The starting design is an antibody Fv directed at a DUF2190 family protein from Alphaproteobacteria.

Target sequence: MPIIQGTYGQIRPIGYPGHVPDGEVSNRISRTVEDSDGLVFGRAAFRGTGDHGVTKVPAAGAFMGVAIANVAQQPTQGVVPGGFPADTYPTFSTAALLNEGPIRVIAGSATTDGAAVYVAADGTFTAASAGNTPIPAAFDETVAPGALVRLRVRKI

Starting design: VH: QVQLVESGGGVVQPGRSLRLSCAASGFTLSKFYMHWVRQAPGKGLEWVAVMNSAGNWKDYVDSVKGRFTISRDNSKNTLYLQMNRLRAEDTAVYYCARISNDSYYDYYPDDEDLRDVWGQGTTVTVSS VL: DIQMTQSPSSLSASVGDRVTITCRASQGIDSYLGWYQQKPGKAPKRLIYAASKLESGVPSRFSGSGSGTEFTLTISSVQPEDFVTYYCLQDYEYPLTFGGGTKVEIK

Structure prediction before any mutation:
């Protein structure tokens, strides 16, 4: 019987910002992007001003979820005036947000497993509490600043 | 023009109260974390208090917890520090400040919202 | 609480000298460190944020370096207006904490 090689020891891709790991339970919602420059995949989203609206601008107690990457999206930047990059939900588009479960994001600081998650004014995720908005999440990995990290959003 | 102007300092006896004001112009206070920092005569800087942008979270240096309260009035774009049961060691110049930082990975362009802003301070003297 | 140890507490220099001021944090703070200048009777003015990023309008003779626990402010060629006091500030976690200050004096 042949031995299947290569698939047992292969390192799987670690993901990308807004990547929801396969095989884990998660909950998702849809909201309308209000920001004129859109909402980048893997960024935190907060309650906006309009009905069903969200914004990238952090506000305590207003967290709605983390933007899930839509890897099939095509960029409109450079195609039409005011177009958006491929990694960005356009203004007034419907963004999928993860509001419970694991998701990969860029670490804005060193993290440790179980560290509380804060969102900086620029939308990055950090373990640094000063000046940053707490969200109901914990980092799930130990990484250096700038690395991709899994965080787990908890039910409120 | 972005500016912070403190007022309300003065000379008071121990155990008395003062309320400091910090009027902001050129930006909206409720968009930012706002701080109070003090400096005793001839001494270094000491952080005192913070309020988050939503106004629903606050923190204080241990020496003032339970005595000082940070607050703000959005309609006047003004931050406050209520100082009760004042002690001689509270004697200082009090600054209000917008202390902002940039993350290691910057998804937003650098702009005026990331600049540090300080008032010129107001002097509080607590003496008998 | 994070303790910031700043050294030296004072130094003497001549115009044109290279000046180096150091801060050590009692725990890792990544790059969450600012450098402030304070002239007598004035409010502090931030020179450097995020350990190494120059504030708008600050002369290029000022630079910051370091991460983690060790940080340095460098003035490449000190000018007459630079003979004032400098503080580091960690903004990693509350309470925010300043270093003890460094007074730069004219020789």
């Amino acid at each position: 019987m042949p031995i299947i090689q290569g698939t047992y020891g292969q390192i799987r891709p670690i993901g990308y910002p807004g990547h929801v790991p396969d095989g884990e339970v998660s909950n998702r919602i849809s909201r309308t992007v209000e920001d004129s420059d859109g909402l980048v995949f893997g960024r935190a989203a907060f309650r906006g001003t309009g009905d069903h609206g969200v914004t990238k601008v952090p506000a305590a107690g207003a967290f709605m979820g983390v933007a899930i990457a839509n890897v099939a999206q095509q960029p409109t930047q450079g195609v039409v005036p005011g177009g958006f990059p491929a990694d960005t939900y356009p203004t007034f588009s419907t963004a999928a947000l993860l509001n419970e479960g694991p998701i990969r994001v860029i670490a804005g600081s060193a993290t440790t497993d179980g560290a509380a998650v804060y969102v900086a004014a620029d939308g990055t995720f950090t373990a640094a509490s000063a000046g940053n908005t707490p969200i109901p999440a914990a980092f799930d990995e130990t990484v250096a600043p700038g690395a991709l990290v899994r965080l787990r959003v908890r039910k409120i | 023009q972005v500016q912070l102007v403190e007022s309300g300092g003065g000379v008071v006896q121990p155990g008395r109260s003062l309320r400091l004001s910090c009027a902001a112009s050129g930006f909206t206070l409720s968009k930012f974390y706002m701080h109070w920092v003090r400096q005793a005569p001839g001494k270094g800087l000491e952080w005192v208090a913070v309020m988050n942008s939503a106004g629903n979270w606050k923190d204080y240096v241990d020496s003032v917890k339970g005595r000082f309260t940070i607050s703000r009035d959005n309609s006047k774009n003004t931050l406050y520090l209520q100082m009760n049961r004042l002690r001689a060691e509270d004697t200082a110049v009090y600054y209000c400040a917008r202390i902002s930082n940039d993350s290691y990975y910057d998804y937003y362009p650098d702009d005026e919202d990331l600049r540090d802003v300080w008032g010129q301070g107001t002097t509080v003297t607590v003496s008998s | 609480d994070i303790q910031m140890t700043q050294s030296p507490s004072s130094l003497s220099a001549s115009v044109g000298d290279r000046v180096t001021i150091t801060c050590r944090a009692s725990q890792g703070i990544d790059s969450y460190l600012g450098w402030y200048q304070q002239k007598p009777g004035k409010a502090p003015k931030r020179l450097i944020y995020a350990a190494s990023k120059l504030e708008s309008g600050v002369p290029s003779r000022f630079s910051g370096s370091g991460s983690g626990t060790e940080f340095t402010l460098t003035i490449s060629s000190v000018q007459p207006e630079d003979f004032v006091t400098y503080y580091c500030l960690q903004d990693y976690e509350y309470p925010l904490t300043f270093g003890g200050g460094t007074k730069v004096e004219i020789k």

The prefixes H: and L: mark the antibody's heavy and light chains, each numbered sequentially, and residues without a prefix belong to the target. All structures and binding effects described here come from computational prediction, not from experiment.

The light chain sits on a stretch of small target residues. In CDR-L3, L:Tyr92 packs on Ala128 and forms backbone-to-backbone hydrogen bonds with Ser129 and Ala130, while L:Tyr94 rests on Ala130 and bonds to the Gly131 backbone. In CDR-L1, L:Tyr32 contacts Thr126 and Ala128, and L:Asp30 contacts Ser109 and Ala110.

On the heavy side, H:Tyr33 lies against Gly131 and bonds to the Asn132 backbone. CDR-H3 places H:Tyr105 on Gly146, H:Tyr107 on Arg43 and Thr124, and H:Asp106 near the like-charged Asp122.

## Step 1: H:Y105L and H:L114R

Both mutations fall in CDR-H3, where H:Tyr105 packs on Gly146 and H:Leu114 has no stable target contact. The pair is predicted to be beneficial and becomes the current lead.

H:Leu105 packs on Asp122, while H:Arg114 remains off the interface. The smaller side chain at 105 may let the loop settle differently, although an indirect effect of the arginine cannot be excluded.

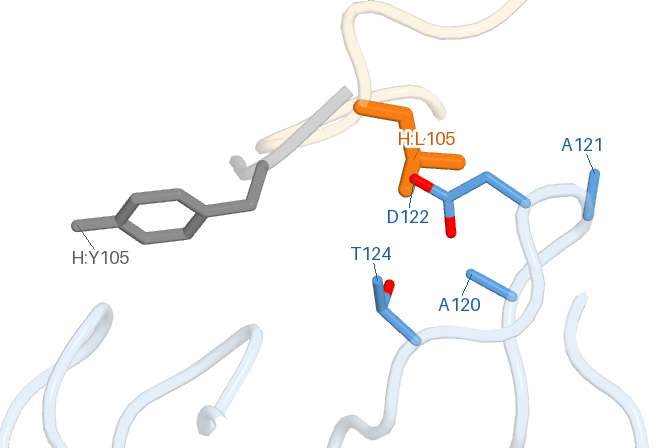
H:Y105L near Ala120, Ala121, Asp122 and Thr124, with the old binder laid onto the new pose (old side chain gray, new one orange, target residues blue). Dashes in these pictures mark polar contacts in a single prediction; the text counts only contacts that most of the models share.

## Step 2: H:Y33F and H:L105Y

H:Tyr33 of CDR-H1, which packs on Gly131, loses its hydroxyl, and H:Leu105, which lies on Asp122, reverts to tyrosine. The result is predicted to be neutral, and the lead is unchanged.

H:Phe33 keeps the Gly131 contact, and H:Tyr105 only grazes Asp122. The ring seems sufficient at 33. Since tyrosine returns to 105 at no net cost, leucine cannot safely be credited with the earlier gain.

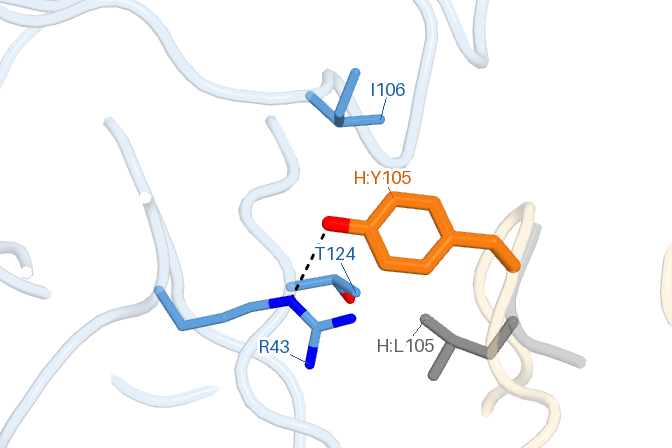
H:L105Y near Arg43, Ile106 and Thr124, with the old binder laid onto the new pose.

## Step 3: H:Y33K and H:Y107G

These mutations replace H:Tyr33, on Gly131, and H:Tyr107, which in the current lead packs on Lys56 and Asp122. Predicted affinity decreases sharply, and both are dropped.

The variant cannot be placed on the target with confidence. A flexible, charged lysine is probably a poor substitute for a flat ring lying over glycine, and glycine at 107 offers no side chain for packing. Either loss could be responsible.

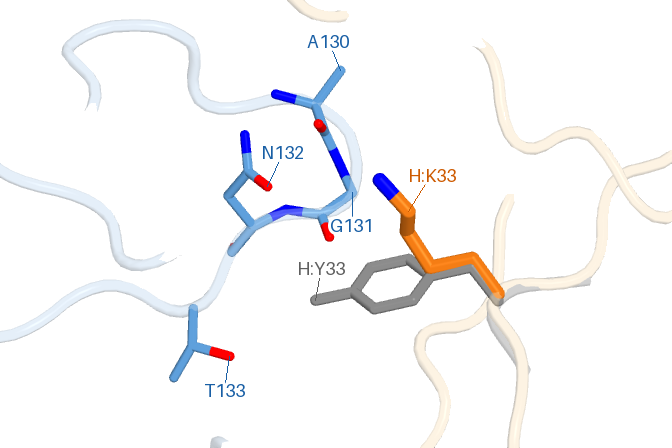
H:Y33K near Ala130, Gly131, Asn132 and Thr133, with the variant laid onto the earlier design's pose.

## Step 4: H:Y33F and L:Y92Q

Phenylalanine again replaces H:Tyr33 over Gly131, now alongside glutamine in place of L:Tyr92, which covers Ala128 and pairs with the Ser129 and Ala130 backbone. The variant scores far below the current lead and is set aside.

No reliable pose emerges. Because H:Y33F was tolerated in step 2, suspicion falls on L:Y92Q, which may remove packing that steadies the backbone pairing.

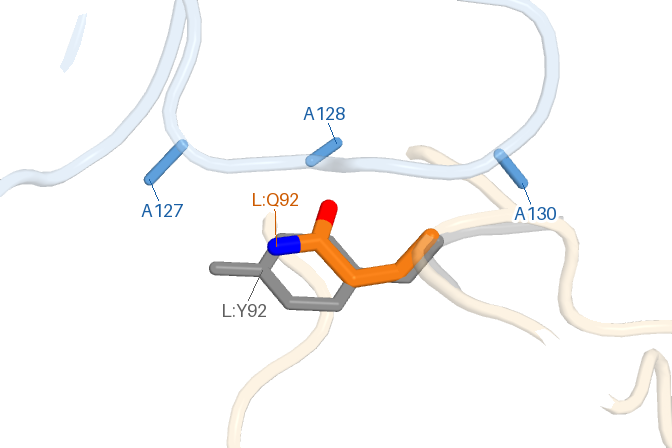
L:Y92Q near Ala127, Ala128 and Ala130, with the variant laid onto the earlier design's pose.

## Step 5: H:Y33F and H:S53N

The same change to the ring over Gly131 is combined with a mutation of H:Ser53, a CDR-H2 residue with no lasting target contact. The modelled interface improves greatly, and this design takes over as the current lead.

H:Asn53 hydrogen-bonds to the Pro58 backbone, and H:Phe33 packs on both Gly131 and Asn132. H:Tyr104 gains Gly146, while H:Leu105 leaves Asp122. Asparagine reaches farther than serine and plausibly anchors CDR-H2 to another target loop, though the two mutations may work together.

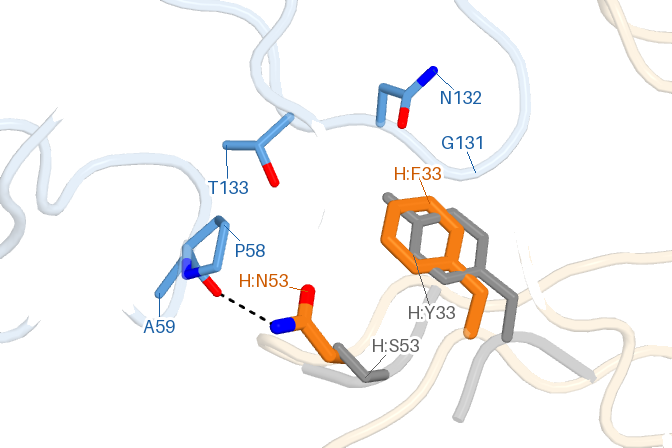
H:Y33F and H:S53N with Pro58, Ala59, Gly131, Asn132 and Thr133.

## Step 6: H:Y104M and L:Y92H

H:Tyr104 of CDR-H3 spreads over Gly108, Pro145 and Gly146, and L:Tyr92 holds the stretch from Ala128 to Ala130. Replacing them with methionine and histidine is predicted to be strongly deleterious, so the lead stands.

The pose shifts. L:His92 keeps the tyrosine's contacts, but H:Met104 moves to Gly131, H:Asn53 loses its bond to Pro58, and H:Asp106 approaches Asp122. The lost anchor and the like-charge repulsion may both contribute, but neither can be traced to one mutation.

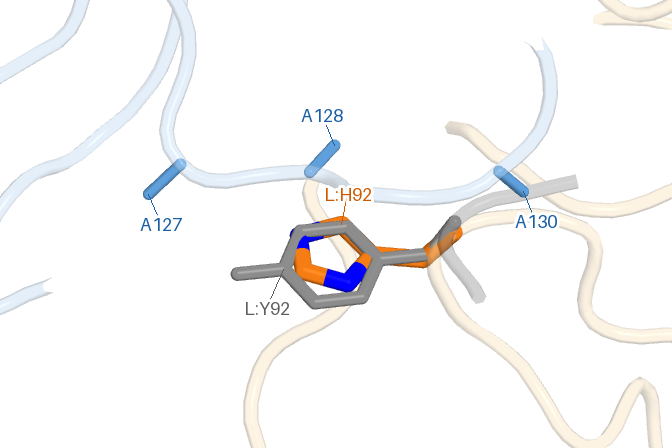
L:Y92H with Ala127, Ala128 and Ala130.

## Step 7: H:S103R and H:L105D

Charges enter CDR-H3 at H:Ser103, which hydrogen-bonds to Asp122, and H:Leu105, which now packs on Thr124. The variant scores about level with the current lead and is not carried forward.

H:Asp105 forms a salt bridge with Arg43, and H:Arg103 bonds to Asp122 through its backbone. H:Tyr108 gains Asp122, but H:Tyr104 loses Pro145 and Gly146. The new ion pair may merely offset the lost packing and the cost of stripping water from charged groups.

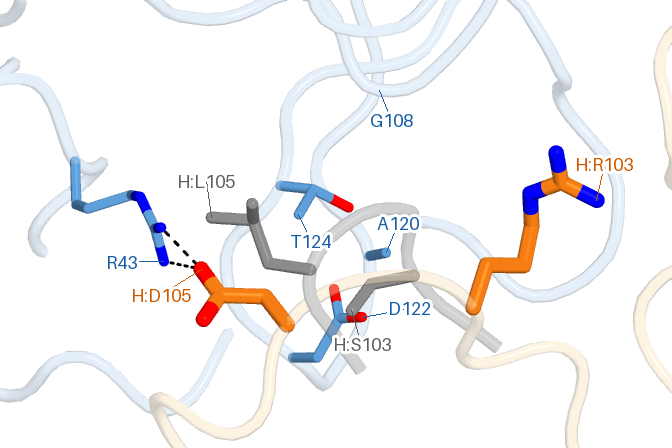
H:S103R and H:L105D with Arg43, Gly108, Ala120, Asp122 and Thr124.

## Step 8: H:W57E and H:S103G

H:Trp57 of CDR-H2 makes no persistent contact, whereas H:Ser103 bonds to Asp122. With glutamate and glycine in their places, predicted affinity increases, and the variant becomes the current lead.

H:Glu57 packs on Ala60 and Pro134, presumably through its methylene groups. H:Gly103 makes no stable contact, but its neighbours rearrange: H:Leu105 takes over Gly108 from H:Tyr104, and H:Tyr107 packs on Ala120 and bonds to the Gly108 backbone. Glycine may free the loop to fit more closely, though its share of the gain cannot be separated from the glutamate's.

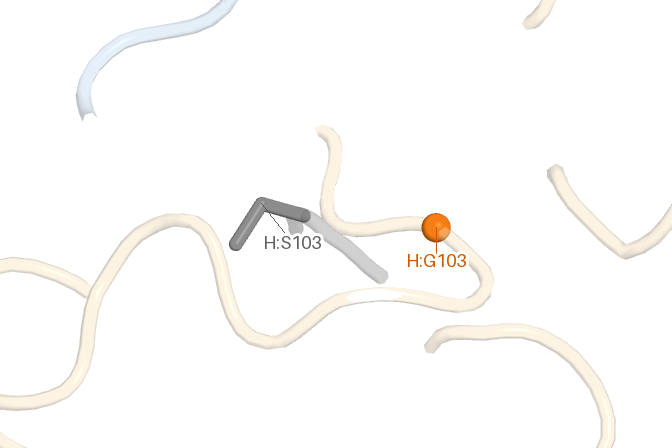
H:S103G, with the old binder laid onto the new pose and no target residue close enough to be drawn.

## Step 9: L:Y32Q and L:Y92Q

Glutamine replaces L:Tyr32 and L:Tyr92, which both pack on Ala128 and hydrogen-bond to Thr126 and the Ser129–Ala130 backbone, respectively. The design is far inferior by the score and is discarded.

Both glutamines still touch Ala128 and the backbone pairing survives, but the Thr126 bond disappears. H:Glu57 loses its packing, H:Tyr107 loses its bond to Gly108, and H:Asp106 nears Asp122. The broad rings may help orient the whole Fv in a way that flexible amides cannot.

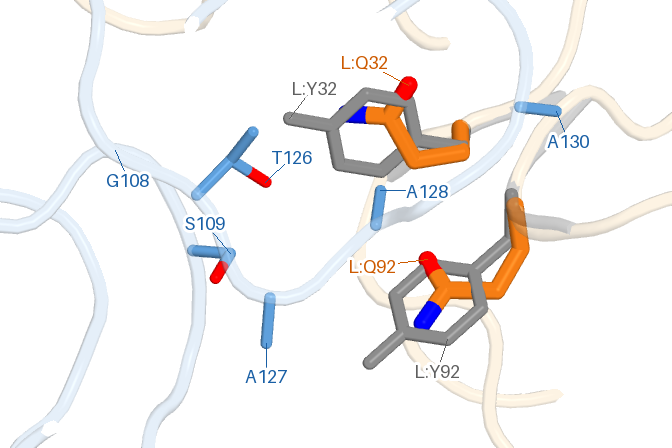
L:Y92Q and L:Y32Q with Gly108, Ser109, Thr126, Ala127, Ala128 and Ala130.

## Step 10: H:E57Y and L:D30W

Aromatics replace H:Glu57, on Ala60 and Pro134, and L:Asp30, which packs on Ser109 and bonds to the Ala110 backbone. The modelled interface deteriorates severely, and the lead is retained.

The prediction gives no dependable pose. Earlier leads accommodated tryptophan at H:57, so bulk there is an unlikely explanation by itself. Tryptophan at L:30 may crowd the target loop while removing the aspartate's hydrogen bond.

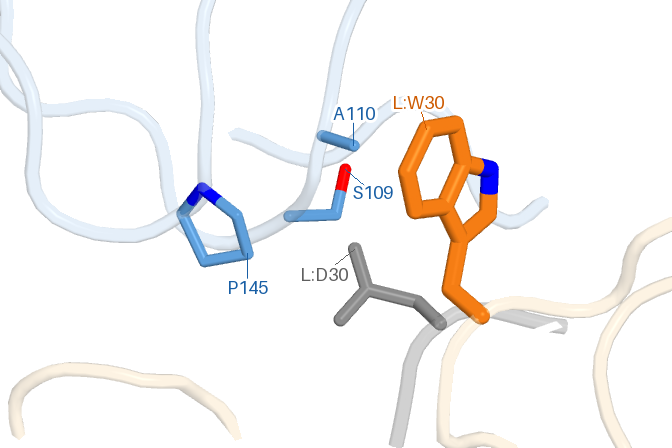
L:D30W with Ser109, Ala110 and Pro145.

## Step 11: H:N56D and H:N101M

H:Asn56 in CDR-H2 bonds to the Ala60 backbone, while H:Asn101 in CDR-H3 bonds to the Ala130 backbone and packs on Gly131. Mutating both is predicted to be highly deleterious, and neither change is kept.

H:Asp56 scarcely reaches Ala60, and H:Met101 has no stable contact. Asparagine can donate a hydrogen bond to a backbone carbonyl, which neither replacement side chain normally can. That is a plausible cause at either site.

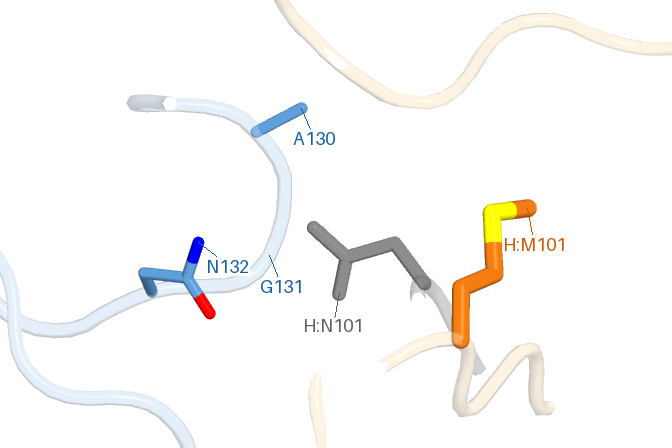
H:N101M with Ala130, Gly131 and Asn132.

## Step 12: H:N52A and H:Y108F

H:Asn52 of CDR-H2 only brushes Ala60, and H:Tyr108 of CDR-H3 packs on Ala121. The alanine and phenylalanine variant scores below the current lead, which stays in place.

H:Phe108 preserves the Ala121 contact, and H:Ala52 has no steady partner. Nearby, H:Asn56 loses its bond to Ala60 and H:Glu57 loses Pro134. This suggests that H:Asn52 supports the shape of CDR-H2, although the missing hydroxyl at 108 could also matter.

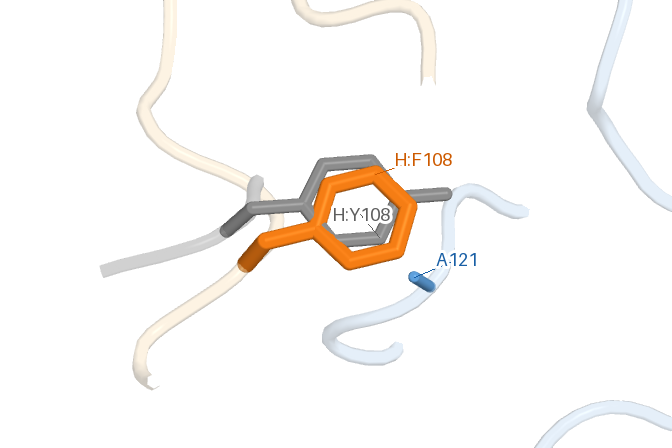
H:Y108F with Ala121.

## Step 13: H:Y107L and L:Y92L

Leucine replaces H:Tyr107, which bonds to the Gly108 backbone and packs on Ala120 and Asp122, and L:Tyr92, which sits over Ala128. Predicted affinity decreases steeply, so the pair is dropped.

H:Leu107 packs on Asp122 and bonds to it through the backbone, but no longer reaches Gly108 or Ala120. L:Leu92 keeps the tyrosine's contacts, yet L:Asp30 loses Ser109 and Ala110. Hydrophobicity alone seems unable to replace tyrosine's reach and shape at one or both positions.

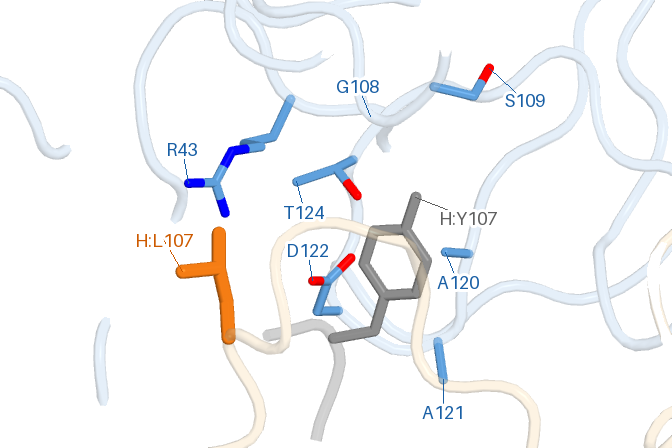
H:Y107L with Arg43, Gly108, Ser109, Ala120, Ala121, Asp122 and Thr124.

## Step 14: H:Y104P and H:L105I

H:Tyr104 packs on Pro145 and Gly146, and H:Leu105 on Ile106, Gly108 and Thr124. Exchanging them for proline and isoleucine is predicted to be neutral, leaving the lead as it is.

H:Pro104 retains Pro145, H:Ile105 covers Gly108, Pro145 and Gly146, and L:Tyr32 gains Ser109. The two mutated positions appear able to share this patch in different ways, so an aromatic ring at 104 is not essential.

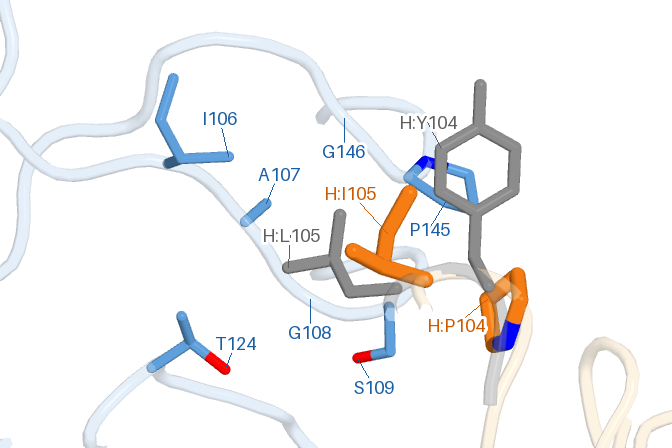
H:L105I and H:Y104P with Ile106, Ala107, Gly108, Ser109, Thr124, Pro145 and Gly146.

## The final design

The best design is that of step 8, carrying H:Y33F, H:S53N, H:W57E, H:S103G, H:Y105L and H:L114R. It scores far above the start, and its interface is predicted with confidence.

Final design: VH: QVQLVESGGGVVQPGRSLRLSCAASGFTLSKFFMHWVRQAPGKGLEWVAVMNNAGNEKDYVDSVKGRFTISRDNSKNTLYLQMNRLRAEDTAVYYCARISNDGYLDYYPDDEDRRDVWGQGTTVTVSS VL: DIQMTQSPSSLSASVGDRVTITCRASQGIDSYLGWYQQKPGKAPKRLIYAASKLESGVPSRFSGSGSGTEFTLTISSVQPEDFVTYYCLQDYEYPLTFGGGTKVEIK

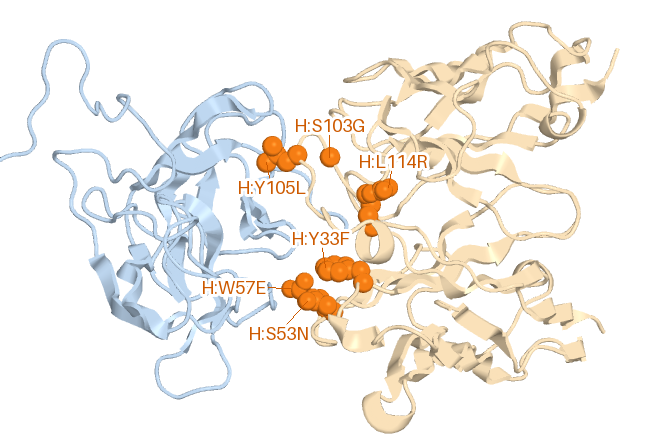
The whole final complex, with the target pale blue, the binder pale orange and the side chains that differ from the start as orange spheres.

## What the target wants

The site is rich in alanine, glycine and proline, and the predictions favor flat rings over these residues together with hydrogen bonds to their backbone. Along Thr126 to Asn132, that means tyrosines at L:32, L:92 and L:94, an aromatic ring at H:33 and asparagine at H:101. Around Gly108 to Ala110, it means tyrosine at H:107 and aspartate at L:30. Against Pro58 to Ala60, the favored CDR-H2 has asparagines at H:53 and H:56, glutamate at H:57 and, perhaps as a support, asparagine at H:52.

H:103 to H:105 are more permissive, with glycine, tyrosine and leucine in the best design, and a salt bridge to Arg43 brings no net predicted gain. The predictions argue against replacing L:Tyr92 or H:Tyr107, removing the backbone-binding amides, adding bulk at L:30, or letting H:Asp106 drift toward Asp122. Because every step combines two mutations, these preferences for individual positions remain inferences.